User: What surface of the target does this nanobody cover?
Target, a prenyltransferase or one domain of it: MDREKLIETLRKASPAHGDYETNILNGAYDNNWPVWYAAYVVGVLGMEAIKPAKLTRLLIEAYEEHQKQNPDADWPTFYADYIINNLT
Starting nanobody: QVQLVESGGGVVQAGGSLRLSCAASGSIDYIQTMAWYRQAPGNVRRLVAAIRSGSGATNYEDSVRGRFTISRDNAENTVSLQMNSLKPEDTAIYYCNVIYRSNGPAPYEESWGQGTQVTVSS

Co-folded model of the target and the binder:
Amino acid sequence: MDREKLIETLRKASPAHGDYETNILNGAYDNNWPVWYAAYVVGVLGMEAIKPAKLTRLLIEAYEEHQKQNPDADWPTFYADYIINNLT
Amino acid sequence: QVQLVESGGGVVQAGGSLRLSCAASGSIDYIQTMAWYRQAPGNVRRLVAAIRSGSGATNYEDSVRGRFTISRDNAENTVSLQMNSLKPEDTAIYYCNVIYRSNGPAPYEESWGQGTQVTVSS
Repeated sequence: MDREKLIETLRKASPAHGDYETNILNGAYDNNWPVWYAAYVVGVLGMEAIKPAKLTRLLIEAYEEHQKQNPDADWPTFYADYIINNLT
Repeated sequence: QVQLVESGGGVVQAGGSLRLSCAASGSIDYIQTMAWYRQAPGNVRRLVAAIRSGSGATNYEDSVRGRFTISRDNAENTVSLQMNSLKPEDTAIYYCNVIYRSNGPAPYEESWGQGTQVTVSS
């Protein structure tokens, strides 16, 4: 999995998901964002090495670890590193 | 923290025009909505106009529809309010508002500008 491409994909996932929340959900916060982000990332990258359910779980874990360890860290970088380090 | 800086307020005669501008700066991951509110003396702050990201959908208070136009420059995180055919009833402090998040999965936050005075004399 290309680290730089995953970072960029995650960075783009946020405004894409935000537009869905704003315009489809009428501004409501989507508590199921890990599912939406996982589908977005798989759809953009075609990640055959990772199943959508596993990526969903890793996104939930990455959120929790980011808040716990360093909430000021650049979140797409932190998430990408967490995902890559936990693929195996 | 997002900071909002309004400009363009002033004194104008009835029937005249003004253009308000508001620039958002700081740590912004996504802006959901930018808006203008106004507050006349003795009244609550009320929505004047809002514009949504993505679709660009707009919403206006009935009393300003057809006279005011909200627009957004996504590249500069700037929202403008073109105010035409101004009336004395439009006299108020106008506040810029943004609904945004500073982090991808974080809940939305709200920030307000300090306000800019618009005075419409007869």

Model: It covers a mostly helical surface, with residues numbered sequentially along each chain rather than by an antibody scheme. The nanobody's CDR1 and CDR2 loops lie along the target's Ser14 to Asn23, which includes the acidic Asp19 and Glu21. CDR3 also reaches an aromatic patch formed by the target's Tyr29, Trp33, Tyr63, Trp75 and Tyr79. Every structure and effect on binding here comes from computation, with no experiment behind it.

User: What does Asn103Arg do in the binder's CDR3?

Model: It is predicted to improve binding. Asn103 rests on the target's Trp75, whereas the longer arginine reaches Pro71 in a target loop. That reach may outweigh the hydrogen bonds to the target's Ser14 that binder Asp29 and Arg101 give up. This becomes the working design.

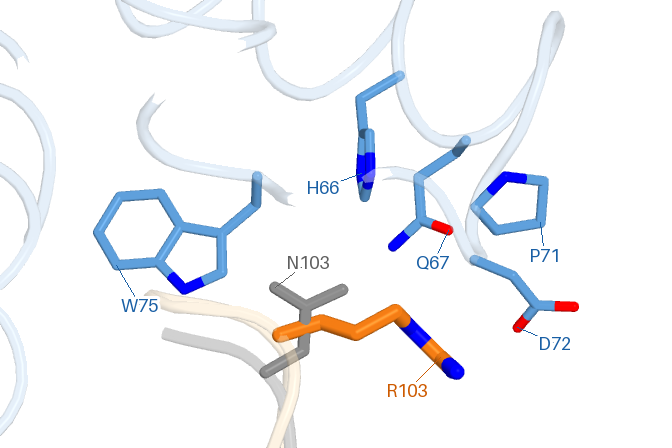
Asn103Arg near the target's Pro71, Asp72 and Trp75, with the old side chain gray, the new one orange and target residues blue. Here and below, any dashes link polar atoms that lie close in one sampled model; the text follows the consensus of the predictions, so the two can differ.

User: What about Ser55Tyr in CDR2 with Gly104Tyr in CDR3?

Model: The pair is predicted to be very harmful and is dropped. Position 55 only grazes the target's Asn23 either way. Tyr104 adds contacts with the target's His17, Trp33 and Tyr37, but binder Pro105 loses its hold on the target's Tyr29, Tyr37 and Tyr79. A ring in place of glycine may displace its neighbor.

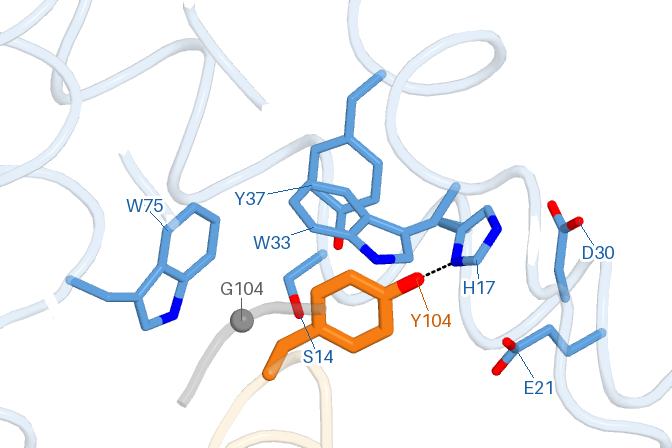
Gly104Tyr beside the target's His17, Trp33 and Tyr37.

User: And Ser53Ala, Pro105Ile and Tyr108Gly together?

Model: They are predicted to impair binding severely, with no reliable placement of the binder. In the working design, Ser53 contributes little, Pro105 nestles in the target's aromatic patch, and Tyr108 hydrogen-bonds to the target's Glu21 and lies against its Tyr29. Losing proline's rigidity and tyrosine's ring could both matter.

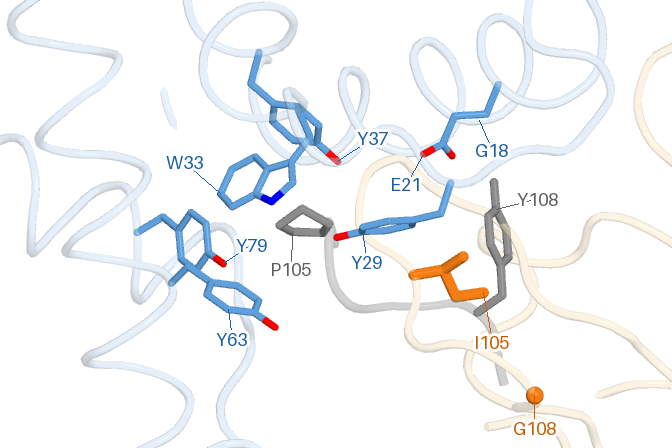
Pro105Ile and Tyr108Gly overlaid on the earlier pose, near the target's Glu21, Tyr29 and Trp33.

User: How do Asp29His, in CDR1, and Tyr108His fare?

Model: This design is predicted to be very harmful to binding, and its pose is uncertain. Binder Asp29 normally sits against the target's Ser14 and hydrogen-bonds to its Trp75. Histidine lacks that negative charge, and at 108 it may be too short to reach the target's Glu21.

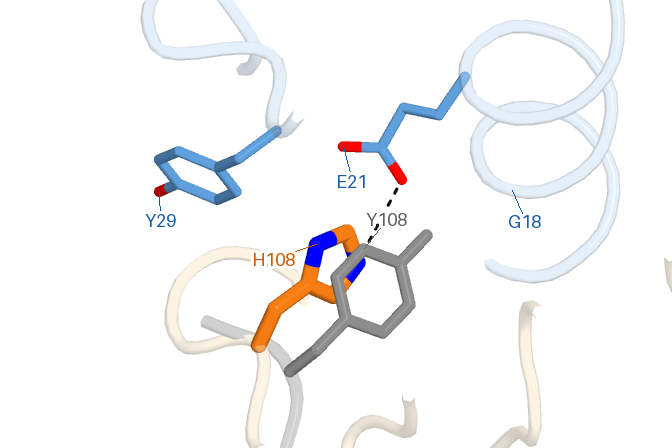
Tyr108His with the target's Gly18, Glu21 and Tyr29.

User: What happens with Asp29Gln alone?

Model: It is predicted to impair binding greatly. Glutamine keeps no stable contact with the target, and binder Tyr30 also stops packing against the target's Asp19. The site seems to suit a short carboxylate that can accept a hydrogen bond from the target's Trp75.

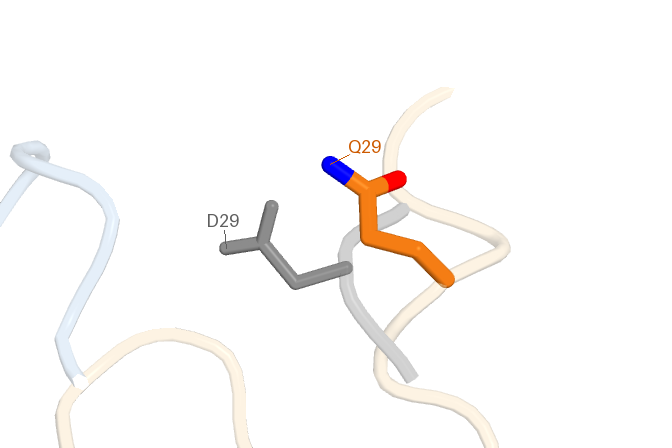
Asp29Gln, with the old binder overlaid on the new pose and no target residue close enough to draw.

User: And Tyr108Ser alone?

Model: The mutation is predicted to be harmful, so tyrosine stays. Serine keeps a hydroxyl but apparently cannot carry it to the target's Glu21 or cover its Tyr29. Binder Tyr30 also loses hydrogen bonds to the target's Gly18 and Thr22.

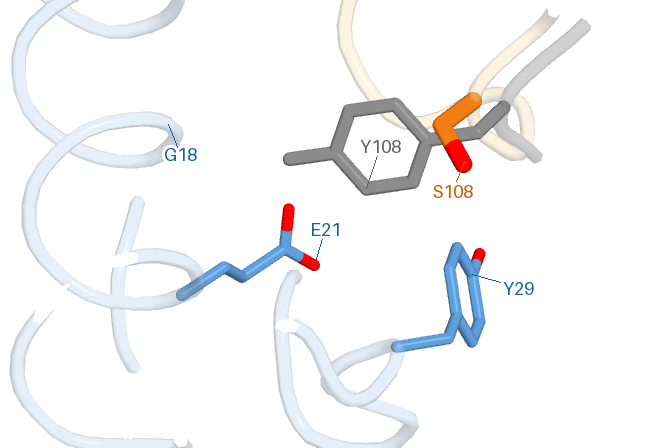
Tyr108Ser near the target's Glu21 and Tyr29.

User: What comes of Arg101Tyr with Gly104Asp?

Model: Together these CDR3 mutations are predicted to impair binding sharply, leaving no trustworthy pose. Arg101 hydrogen-bonds to the target's Ser14 backbone and forms a salt bridge with its Glu21. Removing that positive charge while adding an acid may suit this acidic surface poorly, though filling the glycine position could also be responsible.

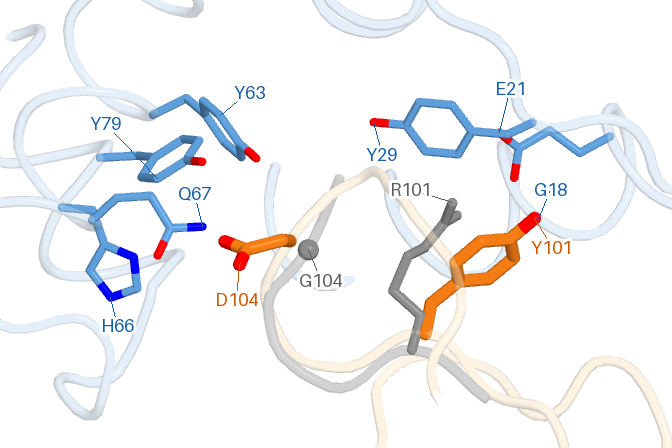
Arg101Tyr and Gly104Asp overlaid on the earlier pose, near the target's Glu21, Tyr29 and Tyr63.

User: How about Tyr30Thr with Gly104His?

Model: The combination is predicted to be very harmful, and the binder finds no convincing position. Its Tyr30 ordinarily lies across the target's Pro15, Gly18 and Asp19 and hydrogen-bonds as far along the helix as Thr22. Threonine is probably too small for that span, while histidine may crowd position 104.

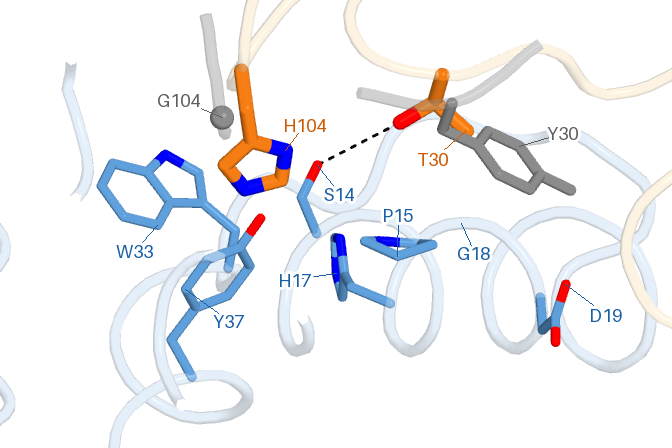
Tyr30Thr and Gly104His by the target's Pro15, Gly18, Asp19 and Trp33.

User: What do Ser53Ala and Tyr108Arg do?

Model: They are predicted to be harmless, but without a gain the working design stands. Position 53 stays marginal. Arg108 seems to take over tyrosine's job: it packs against the target's Tyr29, forms a salt bridge with Glu21, and hydrogen-bonds to the target backbone at Gly27 and Ala28.

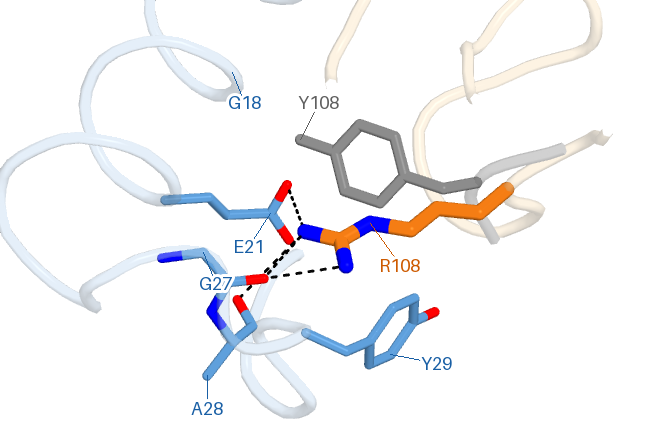
Tyr108Arg among the target's Glu21, Gly27, Ala28 and Tyr29.

User: And Gln32Arg in CDR1 with Ser55Lys?

Model: Predicted binding is essentially unchanged, so neither is kept. Position 32 trades glutamine's contacts with the target's Thr22 for a salt bridge to Glu21 and a hydrogen bond to the Gly27 backbone, perhaps an even exchange. Lys55, like serine, only brushes the target's Asn23.

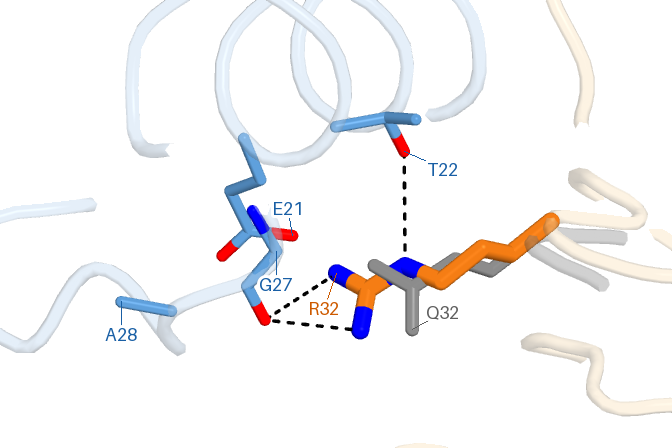
Gln32Arg near the target's Glu21, Thr22 and Gly27.

User: What about Arg101Lys with Pro107Thr?

Model: These are predicted to be helpful, and both enter the working design. Lys101 gives up the salt bridge to the target's Glu21 but keeps the Ser14 backbone bond and adds hydrogen bonds to the Ser14 side chain and Tyr37. Position 107 remains peripheral. The binder's backbone also shifts its bonds, Pro105 to the target's Tyr37 and Ala106 to its Tyr29. A slimmer lysine or a more flexible loop could account for this.

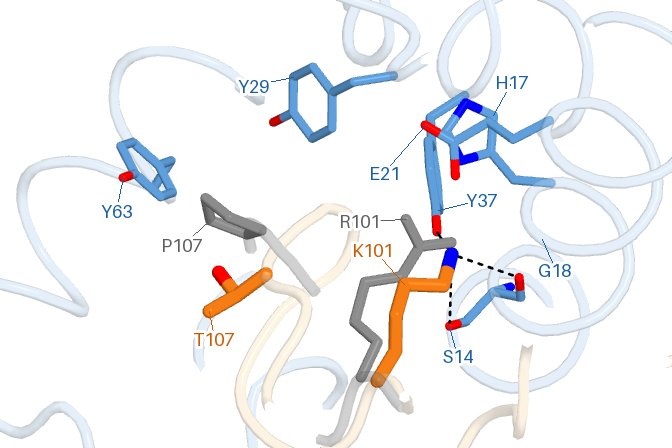
Arg101Lys and Pro107Thr with the target's Ser14, Glu21, Tyr37 and Tyr63.

User: What does the charge reversal Arg52Asp do in CDR2?

Model: It is predicted to be harmless, with no benefit, and is not carried forward. Arginine's hydrogen bond to the target's Asn26 backbone disappears, while binder Lys101 gains one to the target's His17. The Arg52 contact appears dispensable.

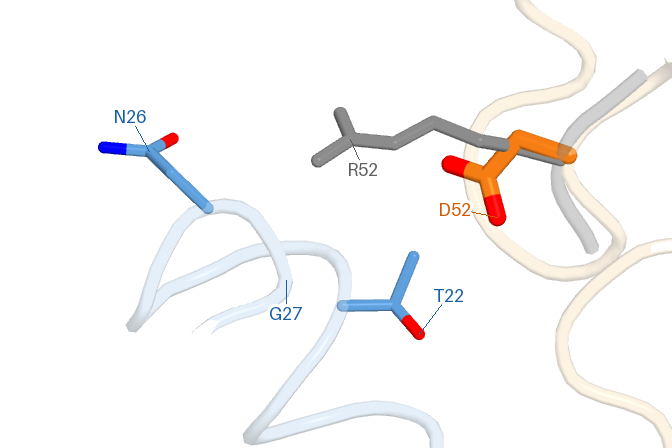
Arg52Asp near the target's Thr22, Asn26 and Gly27.

User: How do Tyr30Gln and Gly104Val fare?

Model: They are predicted to impair binding heavily, with no dependable pose. Glutamine can hydrogen-bond but lacks the flat ring that covers the target's Pro15, Gly18 and Asp19. Branched valine may also restrict the loop where glycine skims the target's Trp75. Either mutation could be the cause.

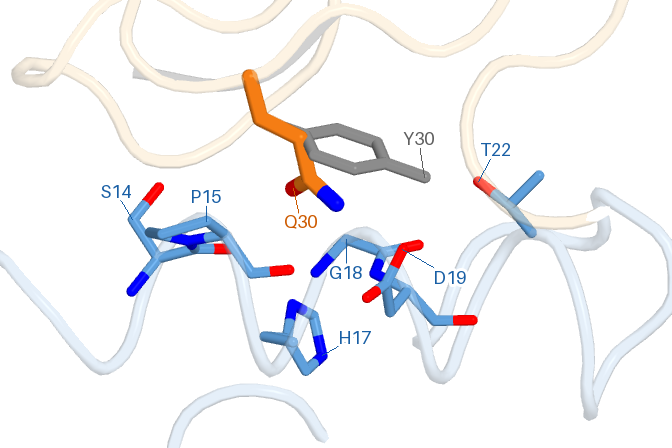
Tyr30Gln overlaid on the earlier pose, beside the target's Pro15, Gly18 and Asp19.

User: And Gly54Ser with Pro105Gln?

Model: This pair is predicted to be very harmful, again leaving the pose unresolved. Binder Gly54 has only a glancing contact, whereas Pro105 sits among the target's Trp33, Tyr37, Trp75 and Tyr79. A flexible, polar glutamine is plausibly a poor match for those rings, although the serine may contribute.

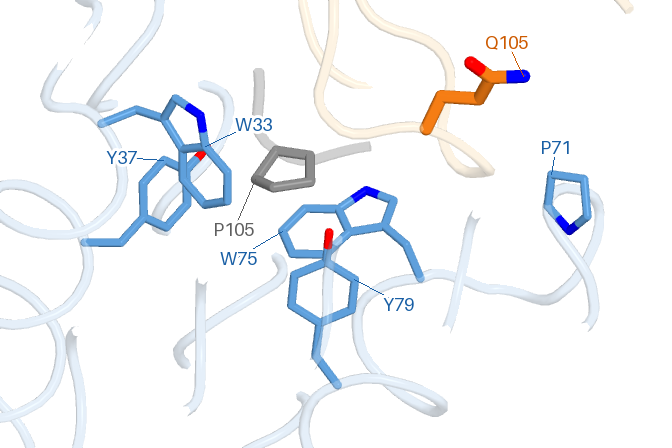
Pro105Gln overlaid on the earlier pose, among the target's Trp33, Tyr37, Trp75 and Tyr79.

User: What about Gly54His by itself?

Model: It is predicted to impair binding, so glycine remains. Histidine packs against the target's Asp19, which glycine hardly reaches. That added contact doesn't explain the result; the CDR2 turn may need glycine's backbone freedom.

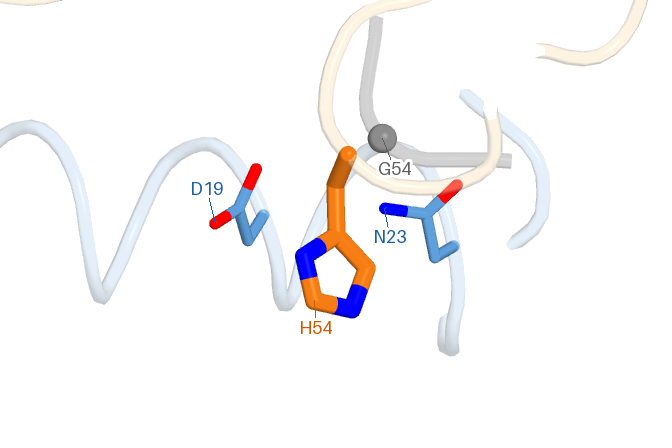
Gly54His next to the target's Asp19 and Asn23.

User: What do Thr58Pro in CDR2 and Glu110Asn in CDR3 do?

Model: They are predicted to improve binding and join the working design. Neither position holds a lasting contact with the target before or after, so contacts offer no explanation. Proline might stiffen the binder, or removing an acid might ease repulsion from the acidic target.

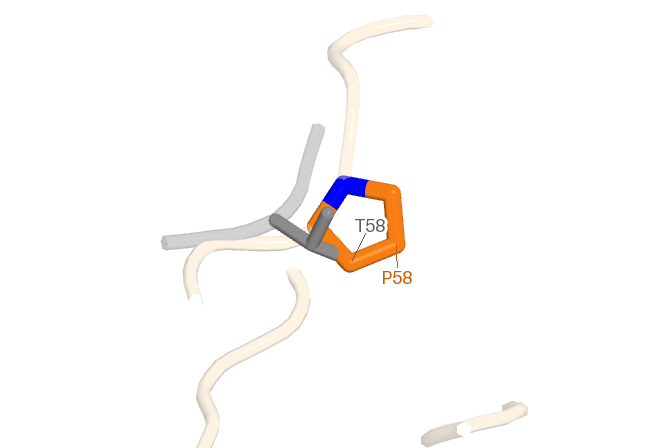
Thr58Pro, with no target residue close enough to draw.

User: And Gln32Lys, Ile99Leu and Tyr100His?

Model: The three together are predicted to be helpful, and all are kept. Gln32 by now only skims the target, whereas lysine hydrogen-bonds to its Gly27 backbone. Binder Asp29 and Ser53 gain hydrogen bonds to the target's Ser14 and Thr22 respectively, though Lys101 and Tyr108 loosen slightly. Positions 99 and 100 make no steady contact but could shape CDR3, so lysine cannot take sole credit.

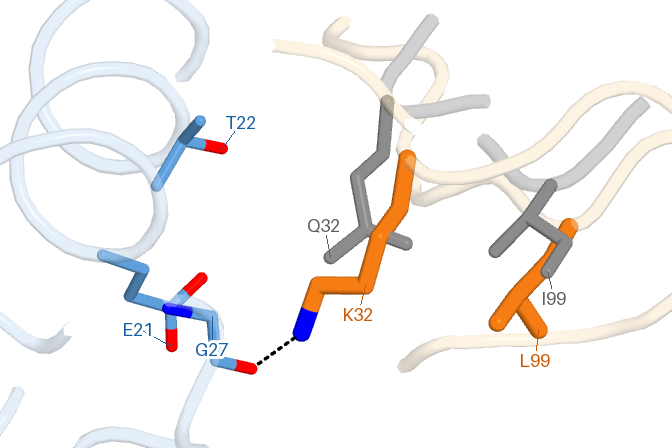
Gln32Lys and Ile99Leu, with the target's Glu21, Thr22 and Gly27.

User: What happens with the reversions Lys101Arg and Arg103Asn?

Model: Reverting both is predicted to be harmful. Arg101 regains the target's Glu21 but lacks lysine's hydrogen bonds to His17 and Tyr37. Asn103 bonds to the target's Pro71 backbone in place of the salt bridge that Arg103 now makes with its Asp72. The lost contacts seem the more valuable, and the working design keeps Lys101 and Arg103.

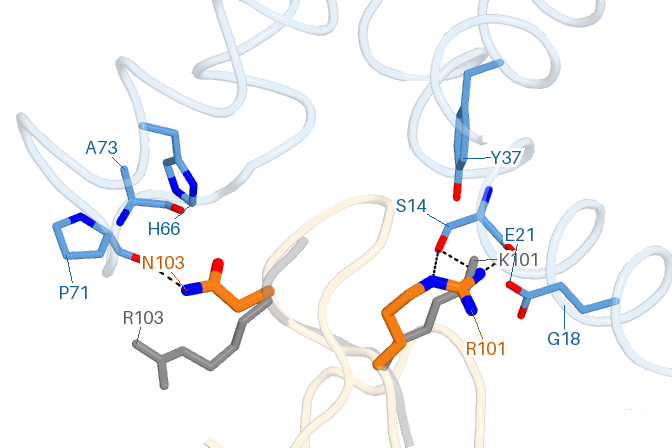
Lys101Arg and Arg103Asn near the target's Ser14, Glu21, Tyr37 and Pro71.

User: How about Ser53Gly with Tyr108Lys?

Model: They are predicted to impair binding and are set aside. Gly53 loses the hydrogen bond to the target's Thr22, and Lys108 holds neither its Glu21 nor its Tyr29. Since arginine keeps those contacts, positive charge alone seems insufficient at 108; a long side chain with a flat end may matter.

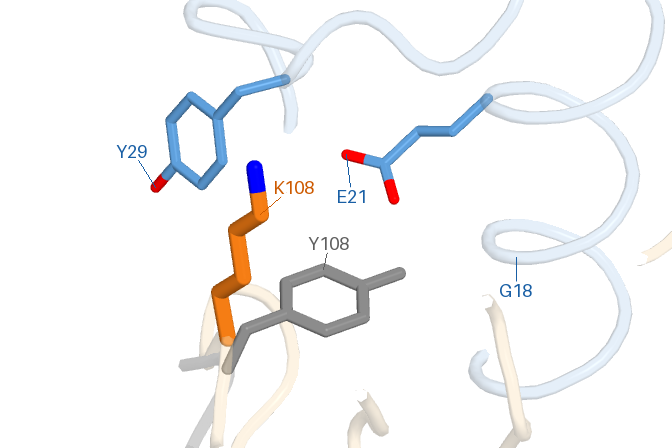
Tyr108Lys with the target's Gly18, Glu21 and Tyr29.

User: Which design comes out best overall?

Model: The one carrying Gln32Lys, Thr58Pro, Ile99Leu, Tyr100His, Arg101Lys, Asn103Arg, Pro107Thr and Glu110Asn. It is predicted to improve binding greatly over the start, with a confidently modelled interface.
Final nanobody: QVQLVESGGGVVQAGGSLRLSCAASGSIDYIKTMAWYRQAPGNVRRLVAAIRSGSGAPNYEDSVRGRFTISRDNAENTVSLQMNSLKPEDTAIYYCNVLHKSRGPATYENSWGQGTQVTVSS

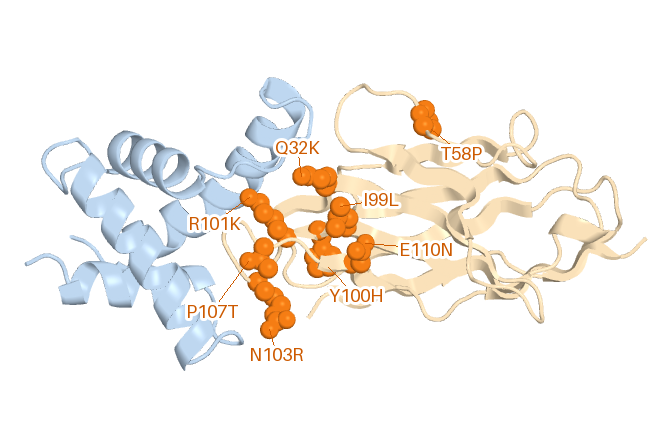
The whole final complex, with the target pale blue, the binder pale orange and side chains that differ from the start as orange spheres.

User: So what does this target want from a binder?

Model: In CDR1, the predictions favor a short acid at 29 for the target's Ser14 and Trp75, and tyrosine at 30 lying along its helix from Pro15 to Thr22. In CDR3, they favor lysine at 101 bonding to the target's Ser14, His17 and Tyr37, arginine at 103 reaching its Asp72, and compact proline at 105 in its aromatic patch. Position 108 suits tyrosine, or possibly arginine, spanning the target's Glu21 and Tyr29. Binder Lys32 and Ser53 add supporting hydrogen bonds, while 52 appears tolerant.

The predictions argue against glutamine at 29, histidine at 54 and a small side chain at 108. They also caution against replacing binder Tyr30, Gly104 or Pro105, though those positions only change alongside others.